Target, the archaeal sulfur carrier protein CysO: MKIREIYVRFFGIISSETGHKEIKISTDAKNIGELIVEVCNKYDNLKKRLLSSEDSVLNRHVRCYVNGMDIRLIREYKTRLMDGDKILFLVSFQGG

Starting nanobody, numbered sequentially along its chain: EVQLLESGGGLVQAGDSLRLSCAASGRTSYIYGMGWFRQAPGKEREFVAAINSLGDRTYYADSVKGRFTISRDNAKNTVYLQMNSLKPEDTAIYYCAARVGLPPYGPRDLEAYDYWGQGTQVTVSS

Here is the predicted structure of the unmutated complex.
Amino acid sequence: MKIREIYVRFFGIISSETGHKEIKISTDAKNIGELIVEVCNKYDNLKKRLLSSEDSVLNRHVRCYVNGMDIRLIREYKTRLMDGDKILFLVSFQGG
Amino acid sequence: EVQLLESGGGLVQAGDSLRLSCAASGRTSYIYGMGWFRQAPGKEREFVAAINSLGDRTYYADSVKGRFTISRDNAKNTVYLQMNSLKPEDTAIYYCAARVGLPPYGPRDLEAYDYWGQGTQVTVSS
Repeated sequence: MKIREIYVRFFGIISSETGHKEIKISTDAKNIGELIVEVCNKYDNLKKRLLSSEDSVLNRHVRCYVNGMDIRLIREYKTRLMDGDKILFLVSFQGG
Repeated sequence: EVQLLESGGGLVQAGDSLRLSCAASGRTSYIYGMGWFRQAPGKEREFVAAINSLGDRTYYADSVKGRFTISRDNAKNTVYLQMNSLKPEDTAIYYCAARVGLPPYGPRDLEAYDYWGQGTQVTVSS
């Protein structure tokens, strides 16, 4: 499997509530969905903030960006990861 | 890749119990959840039960609630389906399925599952 170095950043309330600002991950995760599982398995406080407790899906106000682009505009959780990718999680203030 | 190996199917009488097992191997670190679906002859594959690997939630089809229990052995990447009070209408091929990565679909939807076992036959006679 190809190992990728991925940079995961957390902004605003996610960062302030969890204490995580940036995580550098060496991973063979293929896409954003797999990366989220890996992060949540490693960091329980990120799991609790990022995921909905009822459905165990991404909290509806949490947005995820790959290299500045919202994954909703690419392939959602199947958005592929490339070596050096920069991933950002933040909370949307306007339901979008 | 993820490989799923089902076991435990067979022929039983109505009212009996049966326990299905599904062992996952390969790239199991990214499994988000596992579930059971079934397909009777001439019917579409339908949801039976599911369990999340990141949470503690279980999900059941209404037709099996109170009779079937899904559980997981976290140490061995194995999921079990305990089937009690079996009825002839439970006769089907039972398929184990795995959700890999966070999917856009909920645990009851076929499209949420990336990997499938070959199935194990459960036959319940009157």

The site on CysO comprised a loop around D28, a helical face from G33 to K47, a loop from L51 to V57, and Y77. The binder's CDR1 lay by the first loop and the helix, CDR2 reached K47 and the second loop, and CDR3 sat between the helix and Y77. Every structure and effect on binding described here was a computer prediction, not a measurement. Each mutant was made from, and compared with, the best design so far, called the reference.

The mutant R27Q with L54H ranked far lower and could not be placed reliably on the target. In the reference, CDR1's R27 formed salt bridges with target D28 and E34, and the backbone of CDR2's L54 hydrogen-bonded to target K47. Losing the charge or adding the ring could have been responsible.

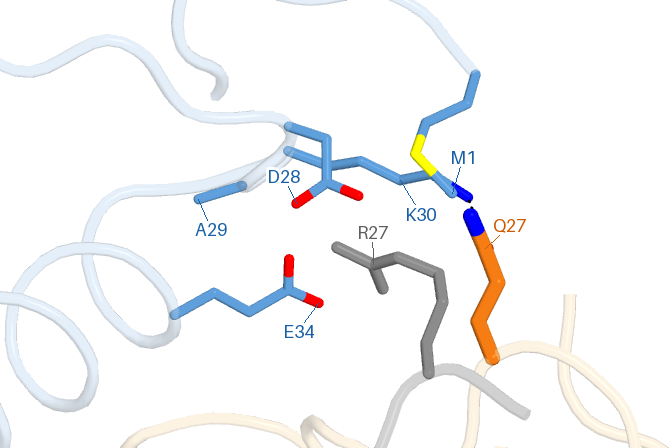
R27Q near target D28, K30 and E34, with the old side chain gray, the new one orange and target residues blue. Throughout, dashed lines are the polar contacts of just the one model drawn; the discussion ignores those that don't recur across predictions.

Y30L, in CDR1, ranked lower and left the binding pose uncertain. The tyrosine had lain against target D28, A29, E34 and E38, with hydrogen bonds to T27 and E38 among others. Leucine has neither a hydroxyl nor a broad ring, and either loss might have mattered.

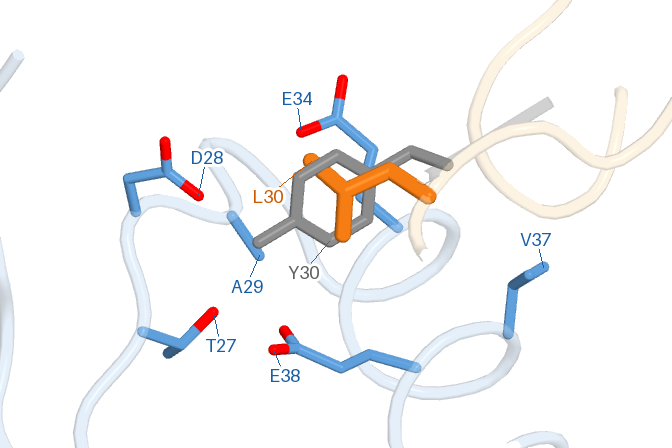
Y30L beside target T27, D28, A29, E34 and E38.

L54R left the ranking about unchanged, and the reference stayed. The backbone bond to target K47 gave way to a salt bridge with target D44, while some CDR1 contacts faded. The arginine also sat near the like-charged K47, which may have offset the gain.

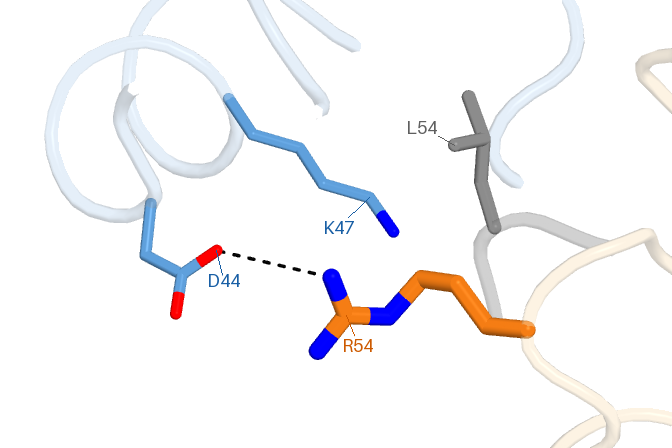
L54R with target D44 and K47, the old binder overlaid on the new pose.

Together, S29I and G101H ranked far lower, with no dependable pose. CDR1's S29 had only grazed target V37 and N41, and CDR3's G101 had skimmed target G33, E34 and V37. Added bulk so near the helix may have caused crowding, though neither substitution could be singled out.

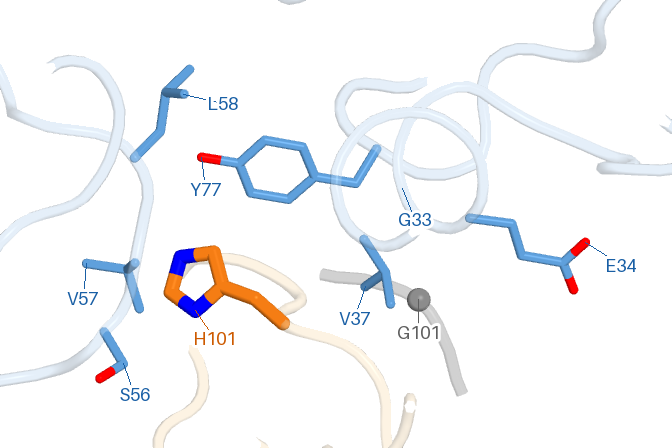
G101H near target G33, E34 and V37, the mutant overlaid on the reference pose.

P103S ranked higher and became the reference. This CDR3 proline had brushed target V57 and Y77, and serine touched those and S56 just as lightly. The contacts did not explain the gain, though removing proline's backbone constraint may have helped the loop settle.

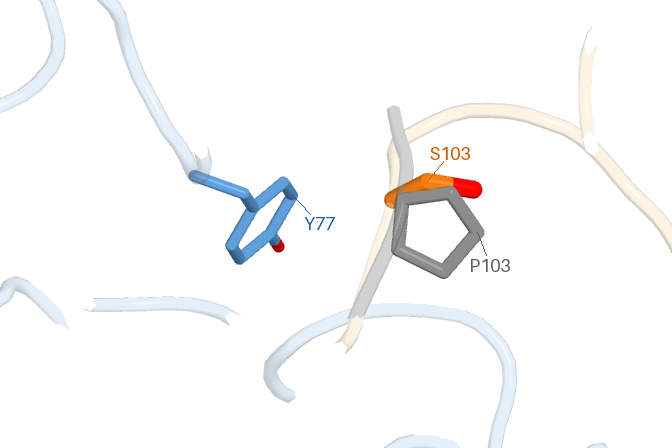
P103S beside target Y77.

Y30F combined with G55L ranked higher, and both were carried forward. F30 gave up the tyrosine's hydrogen bonds but still covered target D28, A29, E34 and E38, suggesting that the ring was what leucine had lacked. In CDR2, L55 rested against target D55, which glycine had scarcely reached, and binder N52 gained a hydrogen bond to target S56. The credit could not be divided between the substitutions.

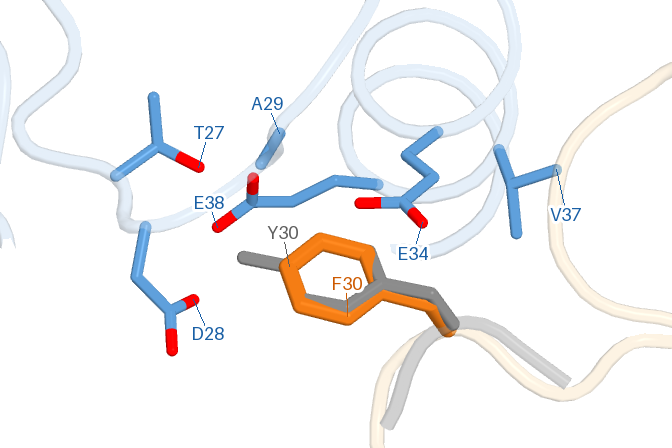
Y30F beside target D28, A29, E34 and E38.

With L54I the ranking held about level, so leucine stayed. Isoleucine kept the backbone bond and side-chain contact with target K47 but lost touch with target C40 and L51. Small gains and losses elsewhere may have balanced out.

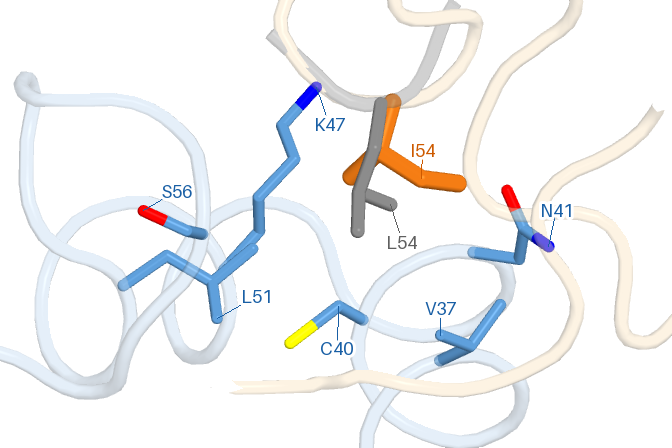
L54I among target C40, K47 and L51.

V100T also made little difference and was not kept. In CDR3, valine had leaned on target E34, and the similarly sized threonine hydrogen-bonded to it instead, apparently an even trade.

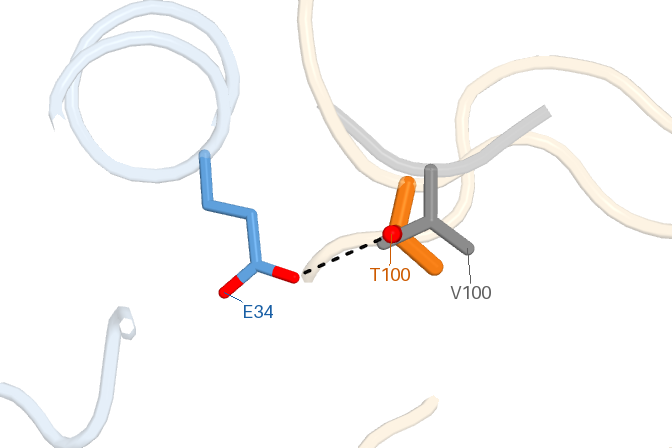
V100T beside target E34.

G101R ranked lower. Where glycine had made only glancing contact, arginine pressed against target G33, E34 and K78, and the salt bridge from binder D114 to K78 disappeared. Bulk beside the helix, perhaps worsened by repulsion from the lysine, probably outweighed the added contact.

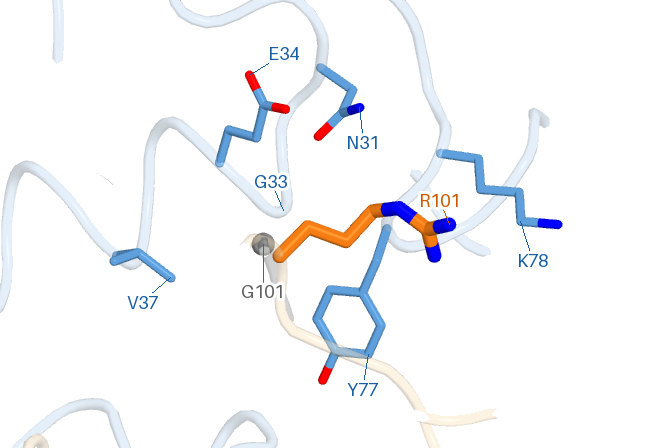
G101R near target G33, E34 and K78.

D114N ranked higher and became the reference. The CDR3 aspartate had formed a salt bridge with target K78, whereas asparagine made no lasting target contact. Binder L102 regained contact with target G33, and binder L54 lost contact with target L51. These shifts gave no clear reason for the gain, but the salt bridge appeared dispensable.

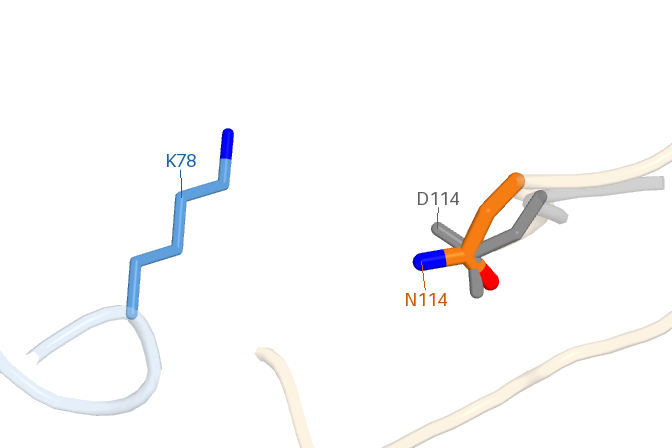
D114N with target K78.

R57T ranked about level with the reference and was dropped. The CDR2 arginine's hydrogen bond to the backbone of target S53 went unreplaced, while binder R27 picked up a salt bridge with target D28. The lost bond seemed to matter little, or was compensated.

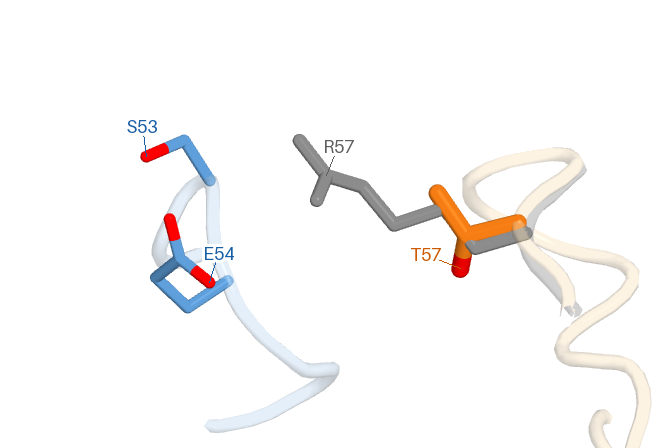
R57T near target S53 and E54.

Pairing R99Q with V100T gave a mutant that ranked lower. T100 touched and hydrogen-bonded to target E34, but CDR3's R99 lost its salt bridge with target D55 on becoming glutamine, and binder N52 lost its hydrogen bond to the same aspartate. Since V100T had been neutral on an earlier reference, R99Q was the likelier cause.

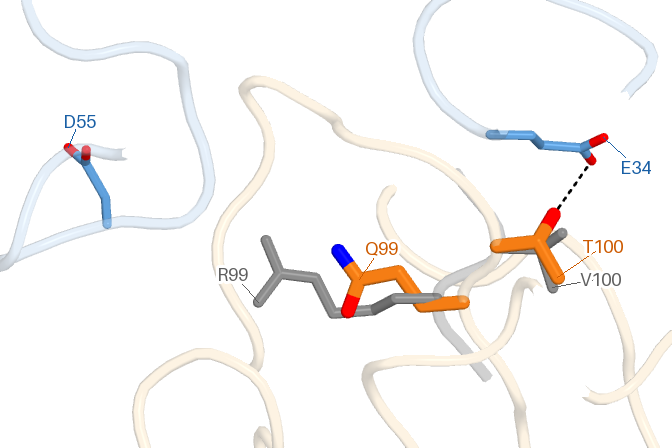
R99Q and V100T with target D55 and E34.

R27D ranked lower. Arginine had supplied a salt bridge to target E34 and a hydrogen bond to the backbone of target D28. Aspartate lost both and put a negative charge next to D28. This acidic patch seemed to prefer a positive partner, despite the nearby target K30.

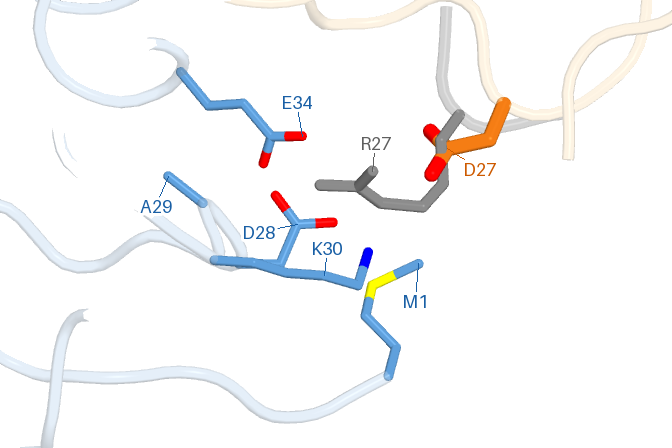
R27D near target D28, K30 and E34.

The mutant carrying G101N and L102T ranked far lower, and its position on the target was unresolved. In CDR3, L102 had nestled among target G33, I36, V37, S56 and Y77, with a backbone-to-backbone hydrogen bond to G33. A shorter, polar residue there, or a side chain at the neighbouring glycine, could each have disturbed that fit.

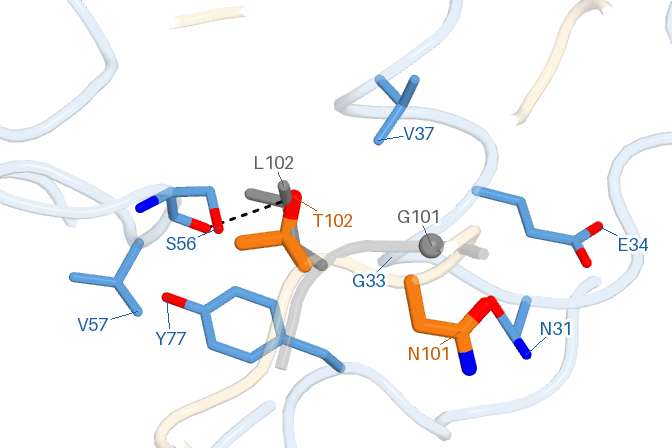
G101N and L102T near target G33, V37, S56 and Y77.

For S29R the ranking was essentially unchanged, and serine stayed. Arginine replaced faint contact with target V37 and N41 by salt bridges to target D28 and E38. Such exposed charge pairs may gain little over interacting with water.

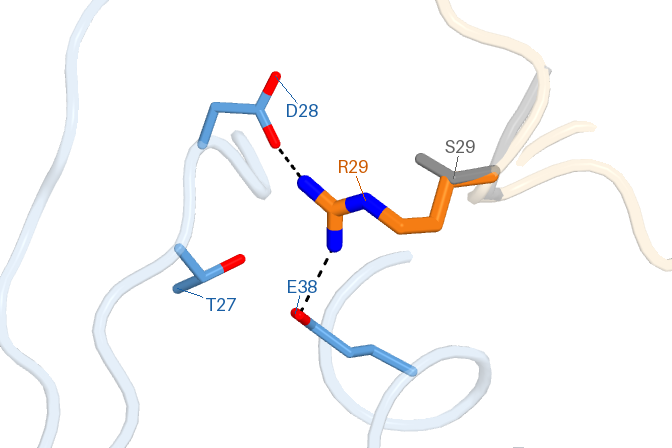
S29R with target T27, D28 and E38.

L54Y ranked far lower. Tyrosine kept the backbone bond to target K47 but left target C40, lying against V37, N41 and K47 instead. As isoleucine and arginine had also given up C40 without penalty, a rigid ring was the more plausible problem, consistent with the earlier mutant containing histidine here.

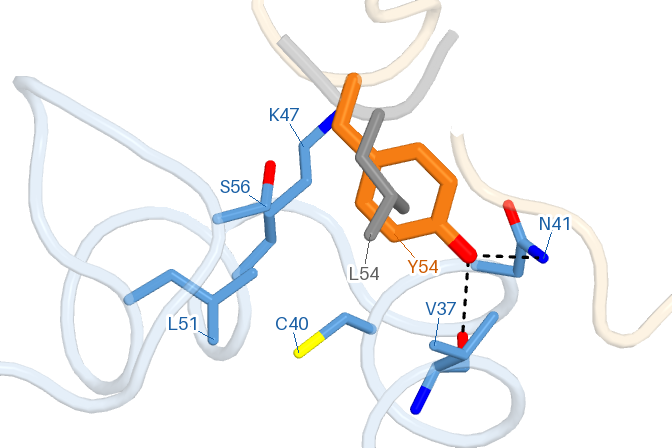
L54Y among target V37, C40, N41 and K47.

Y105F had no clear effect on the ranking and was not adopted. Either ring at this CDR3 position only brushed target D55, so the hydroxyl probably contributed little.

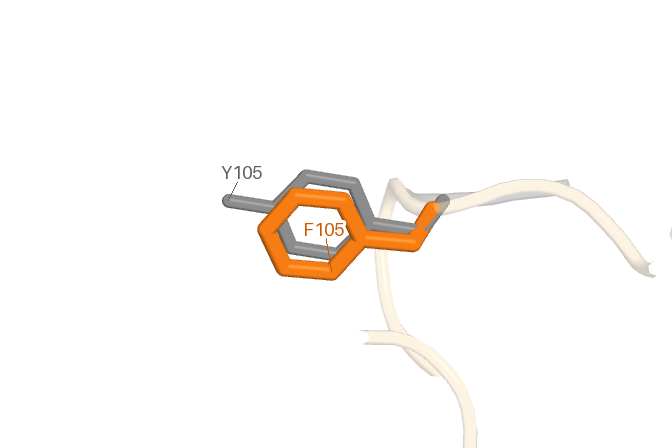
Y105F, with no target residue close enough to be drawn.

L102P ranked far lower. Proline, which has no backbone NH, lost the hydrogen bond to target G33 and the contacts with target I36, V37 and S56, though it touched G33, V57 and Y77. Binder N52 and R99 also let go of target D55, and binder P104 of target Y77, suggesting that a poor fit here unsettled the wider interface.

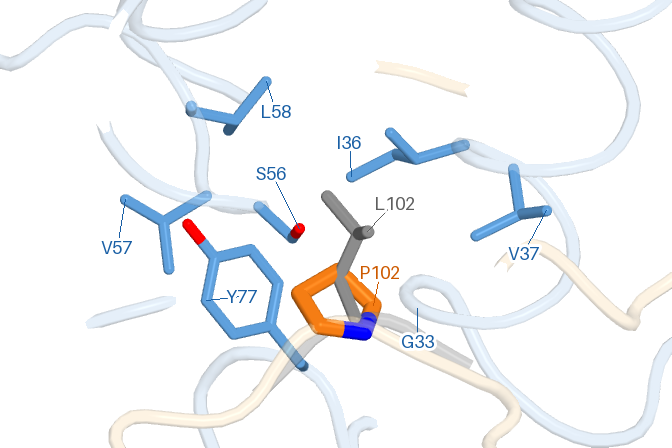
L102P among target G33, I36, V37, V57 and Y77.

L102H likewise ranked far lower. Histidine kept the backbone bond to target G33, still touched I36 and Y77, and added hydrogen bonds to the backbone of target S56 and L58, but lost V37. Backbone bonding was therefore not enough, and this largely nonpolar pocket seemed to need leucine's shape and hydrophobicity.

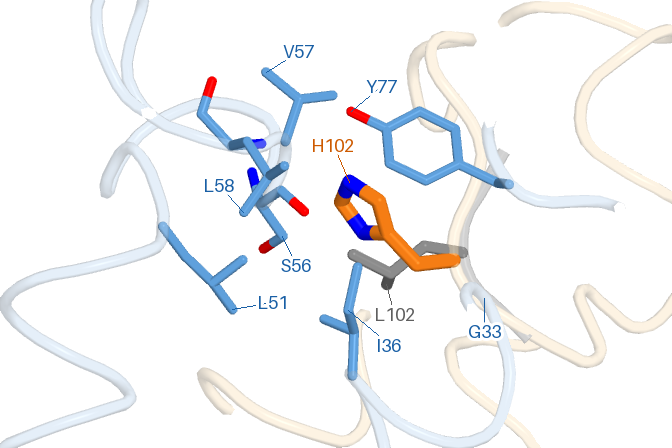
L102H among target G33, I36, S56, L58 and Y77.

The best design carried Y30F, G55L, P103S and D114N. It ranked far higher than the start, and its predicted interface was moderately confident.

Final sequence: EVQLLESGGGLVQAGDSLRLSCAASGRTSFIYGMGWFRQAPGKEREFVAAINSLLDRTYYADSVKGRFTISRDNAKNTVYLQMNSLKPEDTAIYYCAARVGLSPYGPRDLEAYNYWGQGTQVTVSS

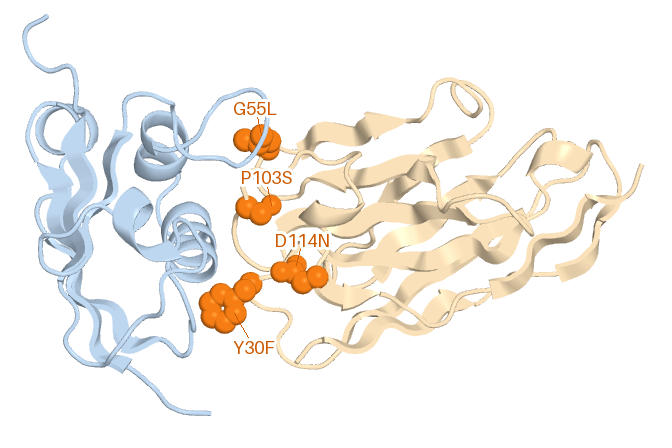
The final complex, with the target pale blue, the binder pale orange and side chains that differ from the start as orange spheres.

The predictions favored a binder anchored by leucine at 102, filling the pocket lined by target G33, I36, V37 and Y77, with glycine beside it at 101. They also favored an aromatic ring at 30 over target A29, E34 and E38, arginine at 27 facing target D28 and E34, and probably arginine at 99 paired with target D55. Serine at 103 and asparagine at 114 each helped for reasons the contacts left open, while leucine at 55 was supported only together with F30. Position 54 accepted leucine, isoleucine or arginine, and positions 29, 57, 100 and 105 each tolerated a single substitution without gain.

The changes to avoid, by these predictions, were proline or a polar residue at 102, bulk at 101, a ring at 54, leucine at 30 and a negative charge at 27. Extra salt bridges and hydrogen bonds did not by themselves raise the ranking, and fit at the anchoring positions appeared to count for more.